Mutating a minibinder against a DUF4156 domain-containing protein

The site posed a problem of mixed chemistry: a binder had to cover nonpolar side chains spread across strands, loops and a short helical stretch, while accommodating exposed backbone and charges of both signs. The target was a DUF4156 domain-containing protein from the Erythrobacter/Porphyrobacter group, and the starting design was a 93-residue minibinder.

Target sequence: MLGLTFAALALLAQTSEIVWRDAETVEVTVTFAAKDRGNPFPQGTALLKARAAEACGDKGTPAAQGEPVVTGIAMAGGKPQVSMSGVYACRKS

Starting binder: QNTVILYSNPNLYYFEVEIGGKLYDFYFVPPKKGSKLYIFDADEGKGVLESKVKSSYIDDKKLYLETEDGIKVDYDFKTKKVNVEITEEQLNQ

Here is the predicted structure of the unmutated complex.
């Protein structure tokens, strides 16, 4: 497996993880460097929605199932690294 | 100690706190997925500490937390005043 070395790159890049709850419902987790010292929810929510859309694909458009939650904050690289998760139902129109 | 709460909801509380002339960012993650307090030095842009919260209380009037290493935060939502008990040794790690 050709994995990227991630200690320094993780401070500059975002990562994500997907867990399917059922055939049309996905839990998405993103980890990202916060752009500023403020509220991470706008940035994290946008990243979650984008990743959920990729995961849903042909299954439909992601519909958030509740508000995203913070699952962790790491202290690295001069900025907070924030992990957030959300649950999305893929809905066909 | 001065503070501005920039964001609050059941999943994350965020405070700007001035201590000894320096500005810190406090992030409090409530107990839903493990409760922690994260502190960043906002002026120097670096992490200060991450501590497990051993007790907390939140209602519509106030927020109180105490960490396992003895840090205490008391915030009044009406007056927007914070009291923080933290040592210089803890802030200098």
């Amino acid at each position: 497996m050709l994995g990227l070395t991630f200690a320094a790159l993780a401070l500059l890049a975002q990562t994500s993880e997907i867990v399917w709850r059922d055939a049309e419902t996905v839990e998405v987790t993103v980890t990202f460097a916060a752009k500023d010292r403020g509220n991470p929810f706008p940035q994290g929510t946008a990243l979650l929605k984008a990743r959920a859309a990729e995961a849903c694909g042909d299954k439909g458009t992601p519909a958030a199932q509740g508000e995203p939650v913070v699952t962790g904050i790491a202290m690295a690289g001069g900025k907070p690294q924030v992990s957030m998760s959300g649950v999305y139902a893929c809905r066909k129109s | 100690q001065n503070t501005v709460i920039l964001y609050s909801n059941p999943n994350l509380y965020y405070f700007e706190v001035e201590i000894g002339g320096k500005l810190y960012d406090f992030y409090f993650v409530p107990p839903k997925k493990g409760s922690k307090l994260y502190i960043f030095d906002a002026d120097e842009g670096k992490g200060v500490l991450e501590s497990k919260v051993k007790s907390s209380y939140i209602d519509d009037k106030k927020l109180y937390l105490e960490t396992e290493d003895g840090i205490k935060v008391d915030y009044d939502f009406k007056t927007k005043k914070v009291n923080v008990e933290i040592t210089e040794e803890q802030l200098n790690q």

The target's nonpolar surface comprised Pro40, Phe41, Val69, Val70, Ile73, Met75 and Pro80, with Arg37 and Glu67 supplying the charges. The binder met it mainly with side chains from its first four strands. Each candidate was made from the incumbent, the best design up to that point, and compared with it. All structures and binding effects described here were computed rather than measured, so however reasonable they seem, they remain predictions.

1. The first candidate combined Tyr7Gly and Phe40Gly. Tyr7, on the binder's first strand, had rested against target Asn39 and Phe41, and Phe40, on the fourth, against target Ile73, Met75 and Pro80. Predicted affinity decreased, and the starting design stayed. The candidate could not be placed reliably on the target. Glycine presumably cost both aromatic packing and strand stability, though the two positions' shares could not be separated.

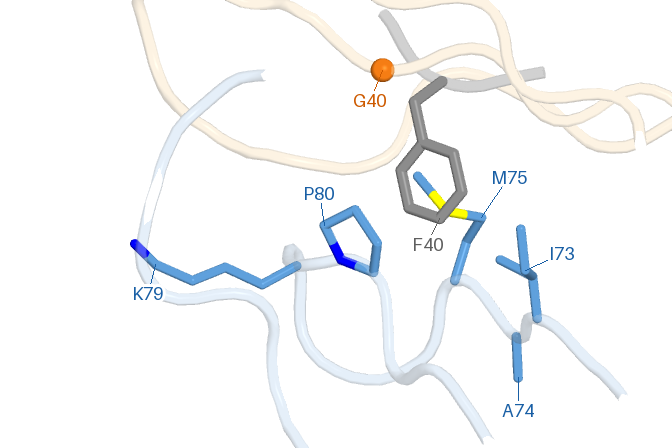
Binder Phe40Gly beside target Ile73, Met75 and Pro80, with the old side chain in gray, the new residue in orange and the target's residues in blue. Each close-up shows one of several predicted models, with close polar atoms joined by dashes; the text goes by what most predictions agree on, which may be fewer bonds.

2. Phe77Ile changed a binder loop residue that had no lasting contact with the target. Computed binding stayed about the same, and the mutation was not kept. Isoleucine made no steady contact either, as might be expected of a hydrophobic exchange away from the interface.

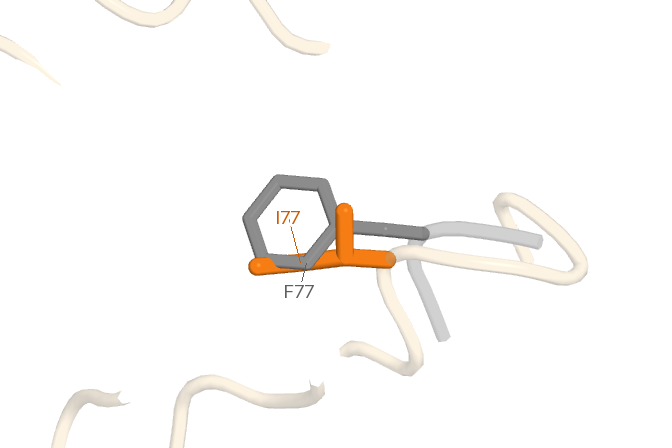
Binder Phe77Ile, with no target residue near enough to draw.

3. Asn9Asp, Pro10Gly, Gly45Ser and Lys62Thr came together. Asn9, on the first strand, had hydrogen-bonded to target Glu67, and Gly45 had grazed target Gly78 and Lys79; Pro10 and Lys62 had no steady partners. The modelled interface improved, making this the incumbent. Asp9 hydrogen-bonded to target Asn39 and lay against target Phe41, while the Gly10 backbone bonded to target Glu67. Binder Asn11 moved its hydrogen bond from the backbone of target Pro68 to that of Val70, and binder Tyr7 lost touch with target Phe41. Ser45 remained marginal and Thr62 uninvolved. Removing the proline may have let the loop resettle, outweighing the repulsion between Asp9 and target Glu67, but no mutation was tested alone.

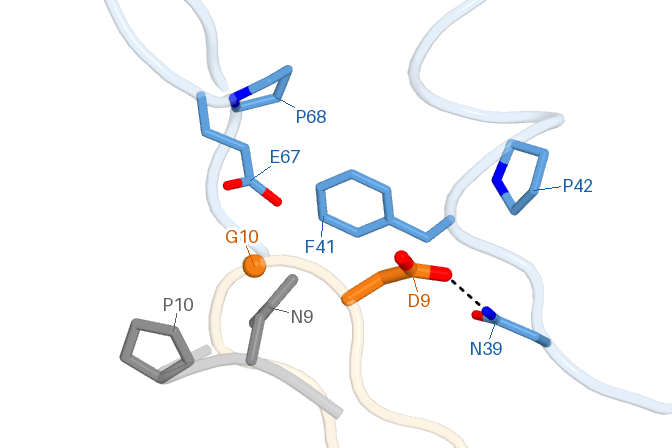
Binder Asn9Asp and Pro10Gly near target Asn39, Phe41 and Glu67, with the old binder laid onto the new pose.

4. The next mutations were Asp9Arg, Asn11Tyr, Lys46Gln and Glu50Ile. Asp9 had engaged target Asn39 and Phe41, and Asn11 target Val69 and Val70. On the fifth strand, Lys46 had skimmed target Gly77 and Gly78, and Glu50 had leaned on target Met75. The modelled interaction became much weaker, and the incumbent stood. No dependable binding geometry emerged. Bulky residues at 9 and 11 plausibly disrupted the hydrogen bonds made by short polar ones, although the other mutations may have contributed.

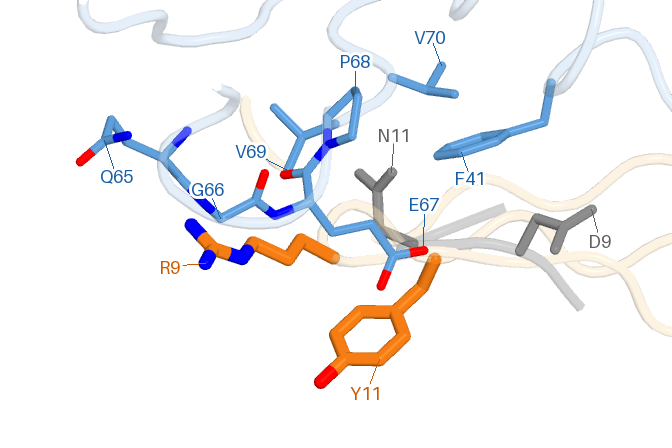
Binder Asp9Arg and Asn11Tyr near target Phe41, Glu67, Val69 and Val70, with the candidate laid onto the earlier design's pose.

5. Asn11Val was paired with Tyr14Thr. Asn11 had sat against target Val69 and Val70, bonding to the latter's backbone, while Tyr14, on the second strand, had covered target Gly38. Computed binding went down sharply, and both were discarded. The binder's placement became uncertain. Valine's side chain cannot hydrogen-bond and threonine lacks tyrosine's reach, so either could have been responsible.

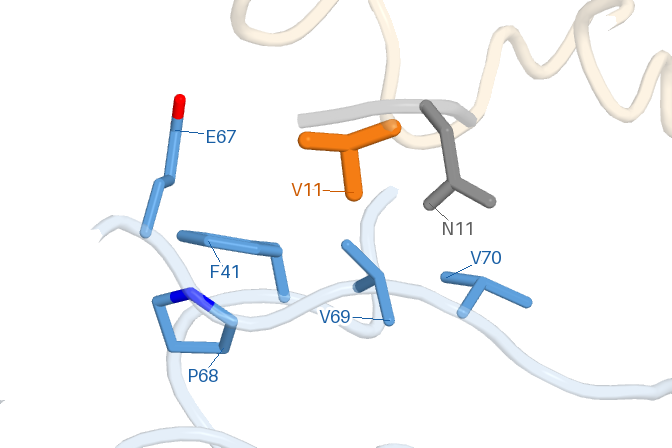
Binder Asn11Val near target Phe41, Val69 and Val70.

6. Glu44Lys and Lys46Arg altered a binder loop and the adjoining fifth strand. Glu44 had no steady partner, and Lys46 had only brushed target Gly77 and Gly78. Predicted affinity increased, and both mutations were carried forward. Lys44 stayed free of the target and Arg46 brushed the same glycines, so the contacts did not explain the gain. The added positive charge may have acted at longer range.

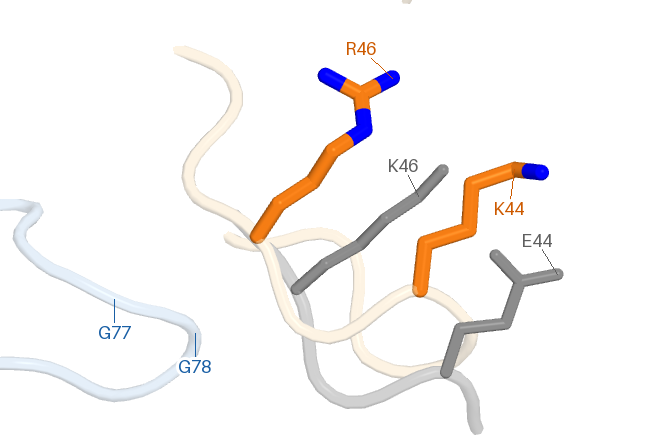
Binder Lys46Arg and Glu44Lys with target Gly77 and Gly78.

7. Leu12Phe and Ala42Val enlarged two nonpolar side chains. Leu12, on the second strand, had nestled against target Pro40 and Val70, and Ala42, in a loop, against target Arg37. The modelled interface deteriorated badly, leaving the incumbent in place. There was no trustworthy arrangement to inspect, but crowding at either position was a reasonable guess.

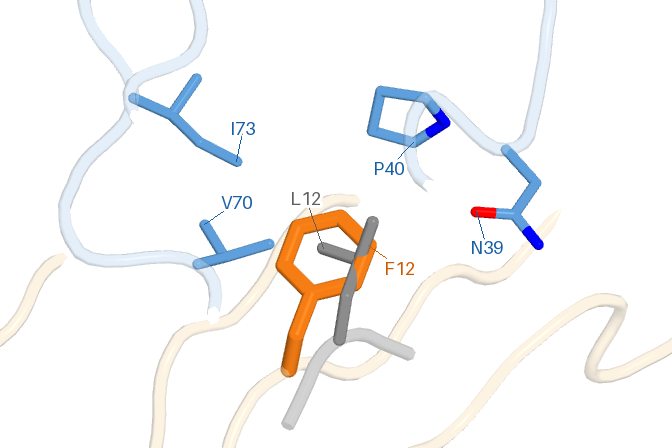
Binder Leu12Phe among target Asn39, Pro40, Val70 and Ile73.

8. Leu12Tyr came with Val29Leu. Leu12 had contacted target Pro40 and Val70, and Val29, on the third strand, target Val70 and Ile73. A large decrease in predicted affinity followed, and neither was retained. Again the complex was poorly defined. Both original residues met the same target valine, suggesting a close fit with little room for extra bulk or a buried hydroxyl.

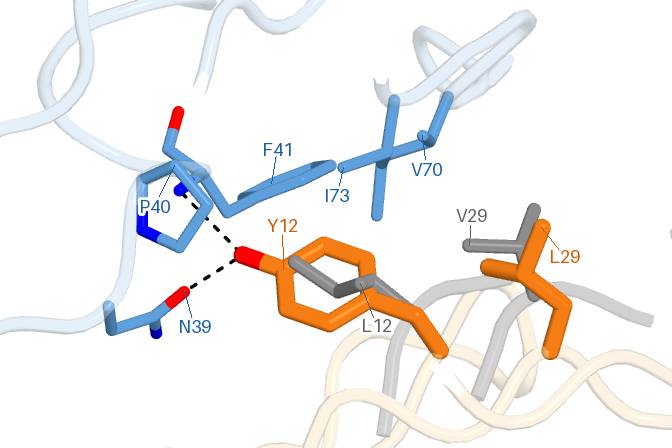
Binder Leu12Tyr and Val29Leu near target Pro40, Phe41, Val70 and Ile73.

9. Phe40Ile was tried alone. In the incumbent, the ring had spanned target Met75, Gly78, Lys79 and Pro80. The modelled interaction got far weaker, so phenylalanine stayed. Isoleucine reached only target Met75. Binder Tyr27 and Val29 lost their packing with target Pro80 and Ile73, respectively, and a salt bridge to target Arg37 passed from binder Asp25 to Asp43. Hydrophobicity alone was apparently insufficient: the broad ring seemed both to cover the target loop and to keep neighboring contacts aligned.

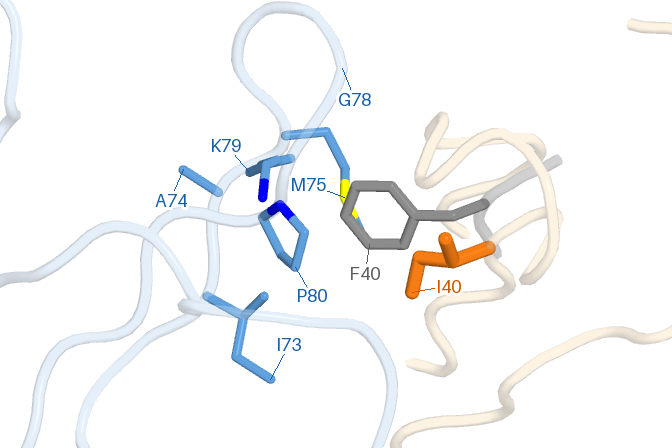
Binder Phe40Ile beside target Met75, Gly78, Lys79 and Pro80.

10. Pro31Ser replaced a loop proline just beyond the binder's third strand, which had no persistent target contact. Computed binding went up, and this candidate became the incumbent. Serine found no partner either, but binder Tyr7 gained contact with target Asn39, while binder Phe40 drew away from target Gly78. A less constrained loop may have let the sheet settle differently, though the contacts gave no direct explanation.

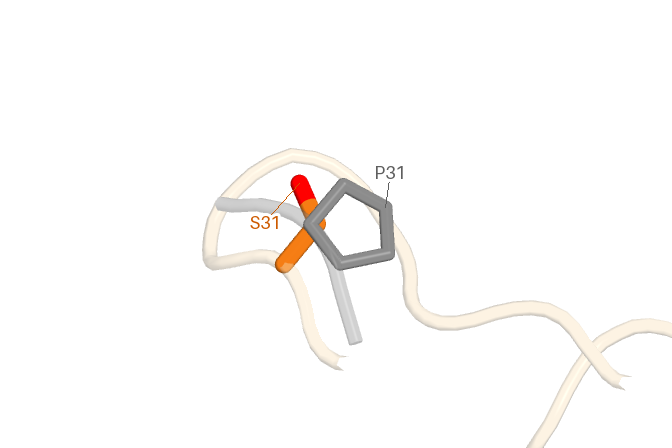
Binder Pro31Ser, with no target residue within drawing range.

11. This candidate carried Tyr7Ala and Leu12Met. Tyr7 had lain against target Asn39, and Leu12 against target Pro40, Phe41 and Val70. Predicted affinity decreased steeply, and the pair was dropped. Ala7 still reached target Asn39, and Met12 kept target Pro40 and Val70 but missed Phe41. Binder Phe40 also lost target Lys79. Flexible methionine may have filled the space less well than branched leucine, or the missing tyrosine ring may have mattered more than its contacts suggested.

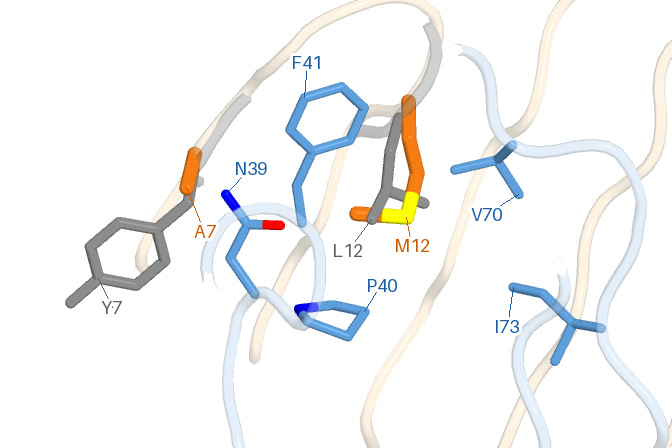
Binder Leu12Met and Tyr7Ala near target Asn39, Pro40, Phe41 and Val70.

12. Pro30Lys changed the binder loop residue next to Ser31, likewise without a regular target partner. The modelled interaction got stronger, and the mutation joined the incumbent. Lys30 formed no steady contact, and the only interface change was that binder Phe40 parted from target Lys79. That did not account for the gain; loop freedom and added positive charge were both possibilities.

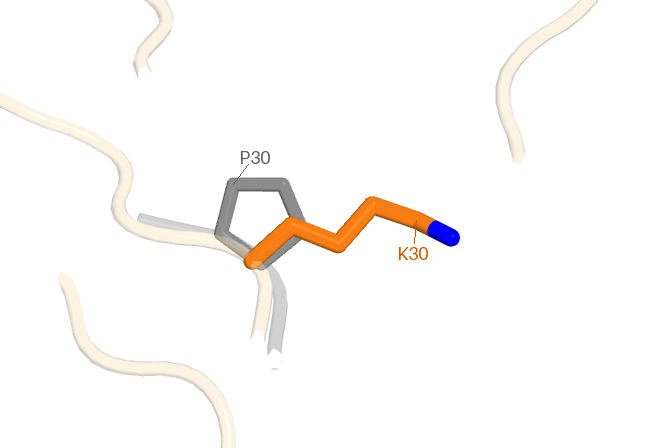
Binder Pro30Lys, with no target residue close enough to appear.

13. Ile5Lys, Ser8Val, Arg46Lys and Glu50Lys were introduced together. Ile5 and Ser8, on the first strand, had not engaged the target; Arg46 had grazed target Gly77 and Gly78, and Glu50 had rested on target Met75. Predicted affinity was essentially unchanged, and the incumbent was retained. The new residues reproduced the old contacts, with Lys50 perhaps offering the methionine its methylene groups much as glutamate had.

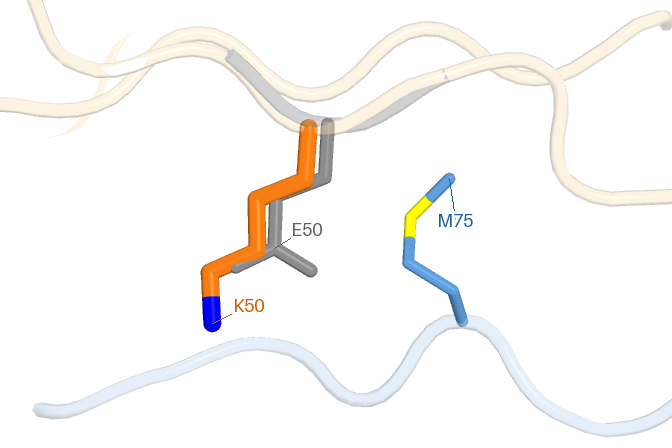
Binder Glu50Lys beside target Met75.

14. Asn11Val now appeared by itself, replacing the loop amide that lay against target Val69 and Val70 and hydrogen-bonded to the latter's backbone. The modelled interface deteriorated severely, and asparagine was kept. Val11 made no lasting contact, and the binder shifted: its Tyr7 and Asp9 both lost target Asn39, and Asp9 also lost target Phe41. Despite the nonpolar surroundings, the hydrogen bond seemed to hold this part of the binder in register. Its loss could also have accounted for candidates 4 and 5.

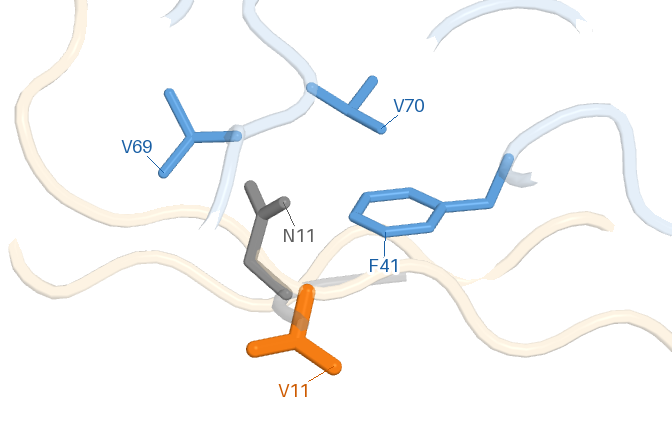
Binder Asn11Val with target Phe41, Val69 and Val70.

15. Glu50Lys, also by itself, reversed the charge of the fifth-strand residue lying against target Met75. Computed binding went down a long way, and the incumbent held. Lys50 still touched the methionine, but binder Tyr14 lost its hydrogen bond to the target's Gly38 backbone and its contact with target Asn39, meeting target Arg37 instead. Binder Tyr27 lost target Pro40. The local contact did not explain this. Since candidate 13 had tolerated the same mutation, its other changes may have compensated.

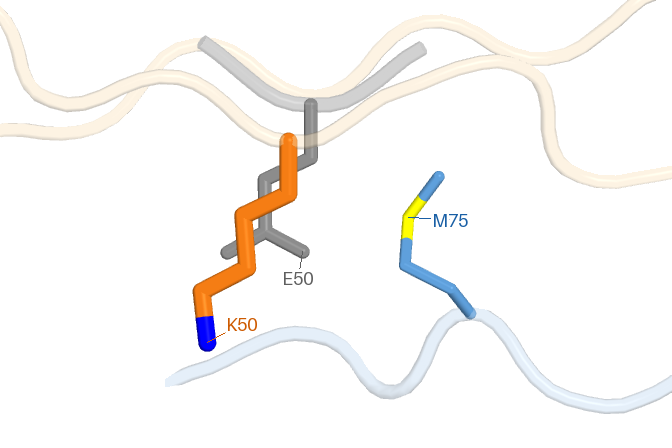
Binder Glu50Lys next to target Met75.

16. Gly10Asn was combined with Leu23Ile. The Gly10 backbone had hydrogen-bonded to target Glu67, and Leu23, on the third strand, had only just reached target Arg37. The modelled interaction was about as strong as before, and neither mutation was adopted. Asn10 lay against target Phe41 and Glu67 and bonded to the backbone of target Pro68, while Ile23 remained peripheral. Binder Tyr14 lost its hydrogen bond to target Gly38, possibly offsetting the new contacts.

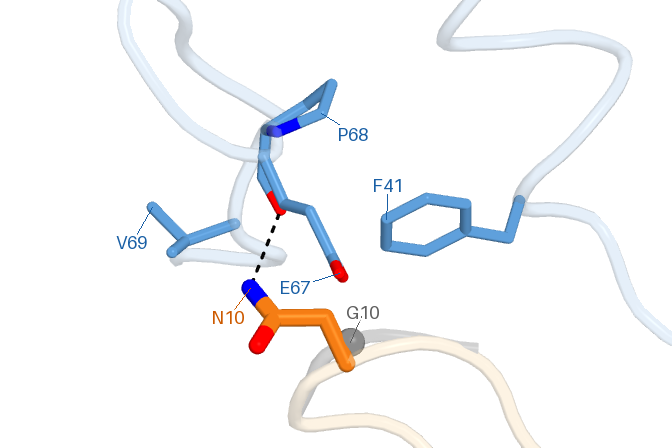
Binder Gly10Asn near target Phe41, Glu67, Pro68 and Val69.

The best design overall was candidate 12, whose predicted affinity was far above that of the start and whose interface was modelled with confidence. It carried Asn9Asp, Pro10Gly, Pro30Lys, Pro31Ser, Glu44Lys, Gly45Ser, Lys46Arg and Lys62Thr.

Final binder: QNTVILYSDGNLYYFEVEIGGKLYDFYFVKSKKGSKLYIFDADKSRGVLESKVKSSYIDDKTLYLETEDGIKVDYDFKTKKVNVEITEEQLNQ

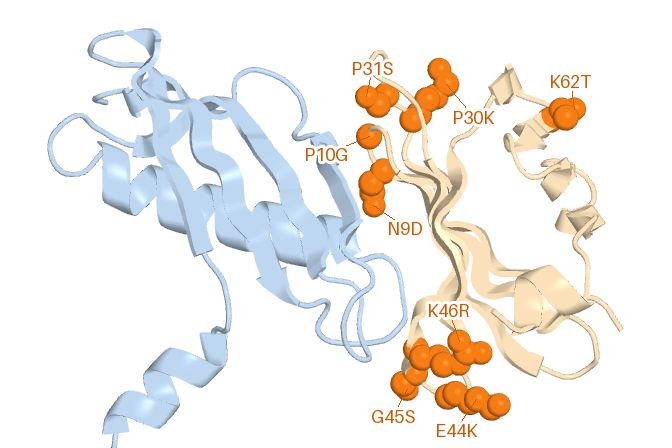
The final complex, with the target in pale blue, the binder in pale orange and the side chains that differ from the start as orange spheres.

The predictions favored a closely fitted nonpolar face bordered by specific polar contacts. Single mutations gave the clearest support for an aromatic ring at binder position 40, over target Ile73, Met75 and Pro80, and for a short hydrogen-bonding amide at 11, aimed at the backbone of target Val70. Leucine appeared preferable at 12, against target Pro40, Phe41 and Val70, although every replacement came with a second mutation. Binder Tyr27, Val29 and Tyr38 surrounded target Ile73; binder Tyr7, Asp9 and Tyr14 met target Asn39 and its neighbors; and binder Glu16 and Asp25 formed salt bridges with target Arg37. None of those was tested individually.

The computed gains came from changes around binder positions 9 and 10, where glycine and asparagine served comparably at 10, and from peripheral mutations that removed loop prolines or added positive charge. Positive charge did not help everywhere, and glutamate was the safer residue at 50. Above all, the predictions favored adjusting the surrounding loops while avoiding extra bulk around Leu12, a smaller side chain at 40, or loss of the hydrogen bond at 11.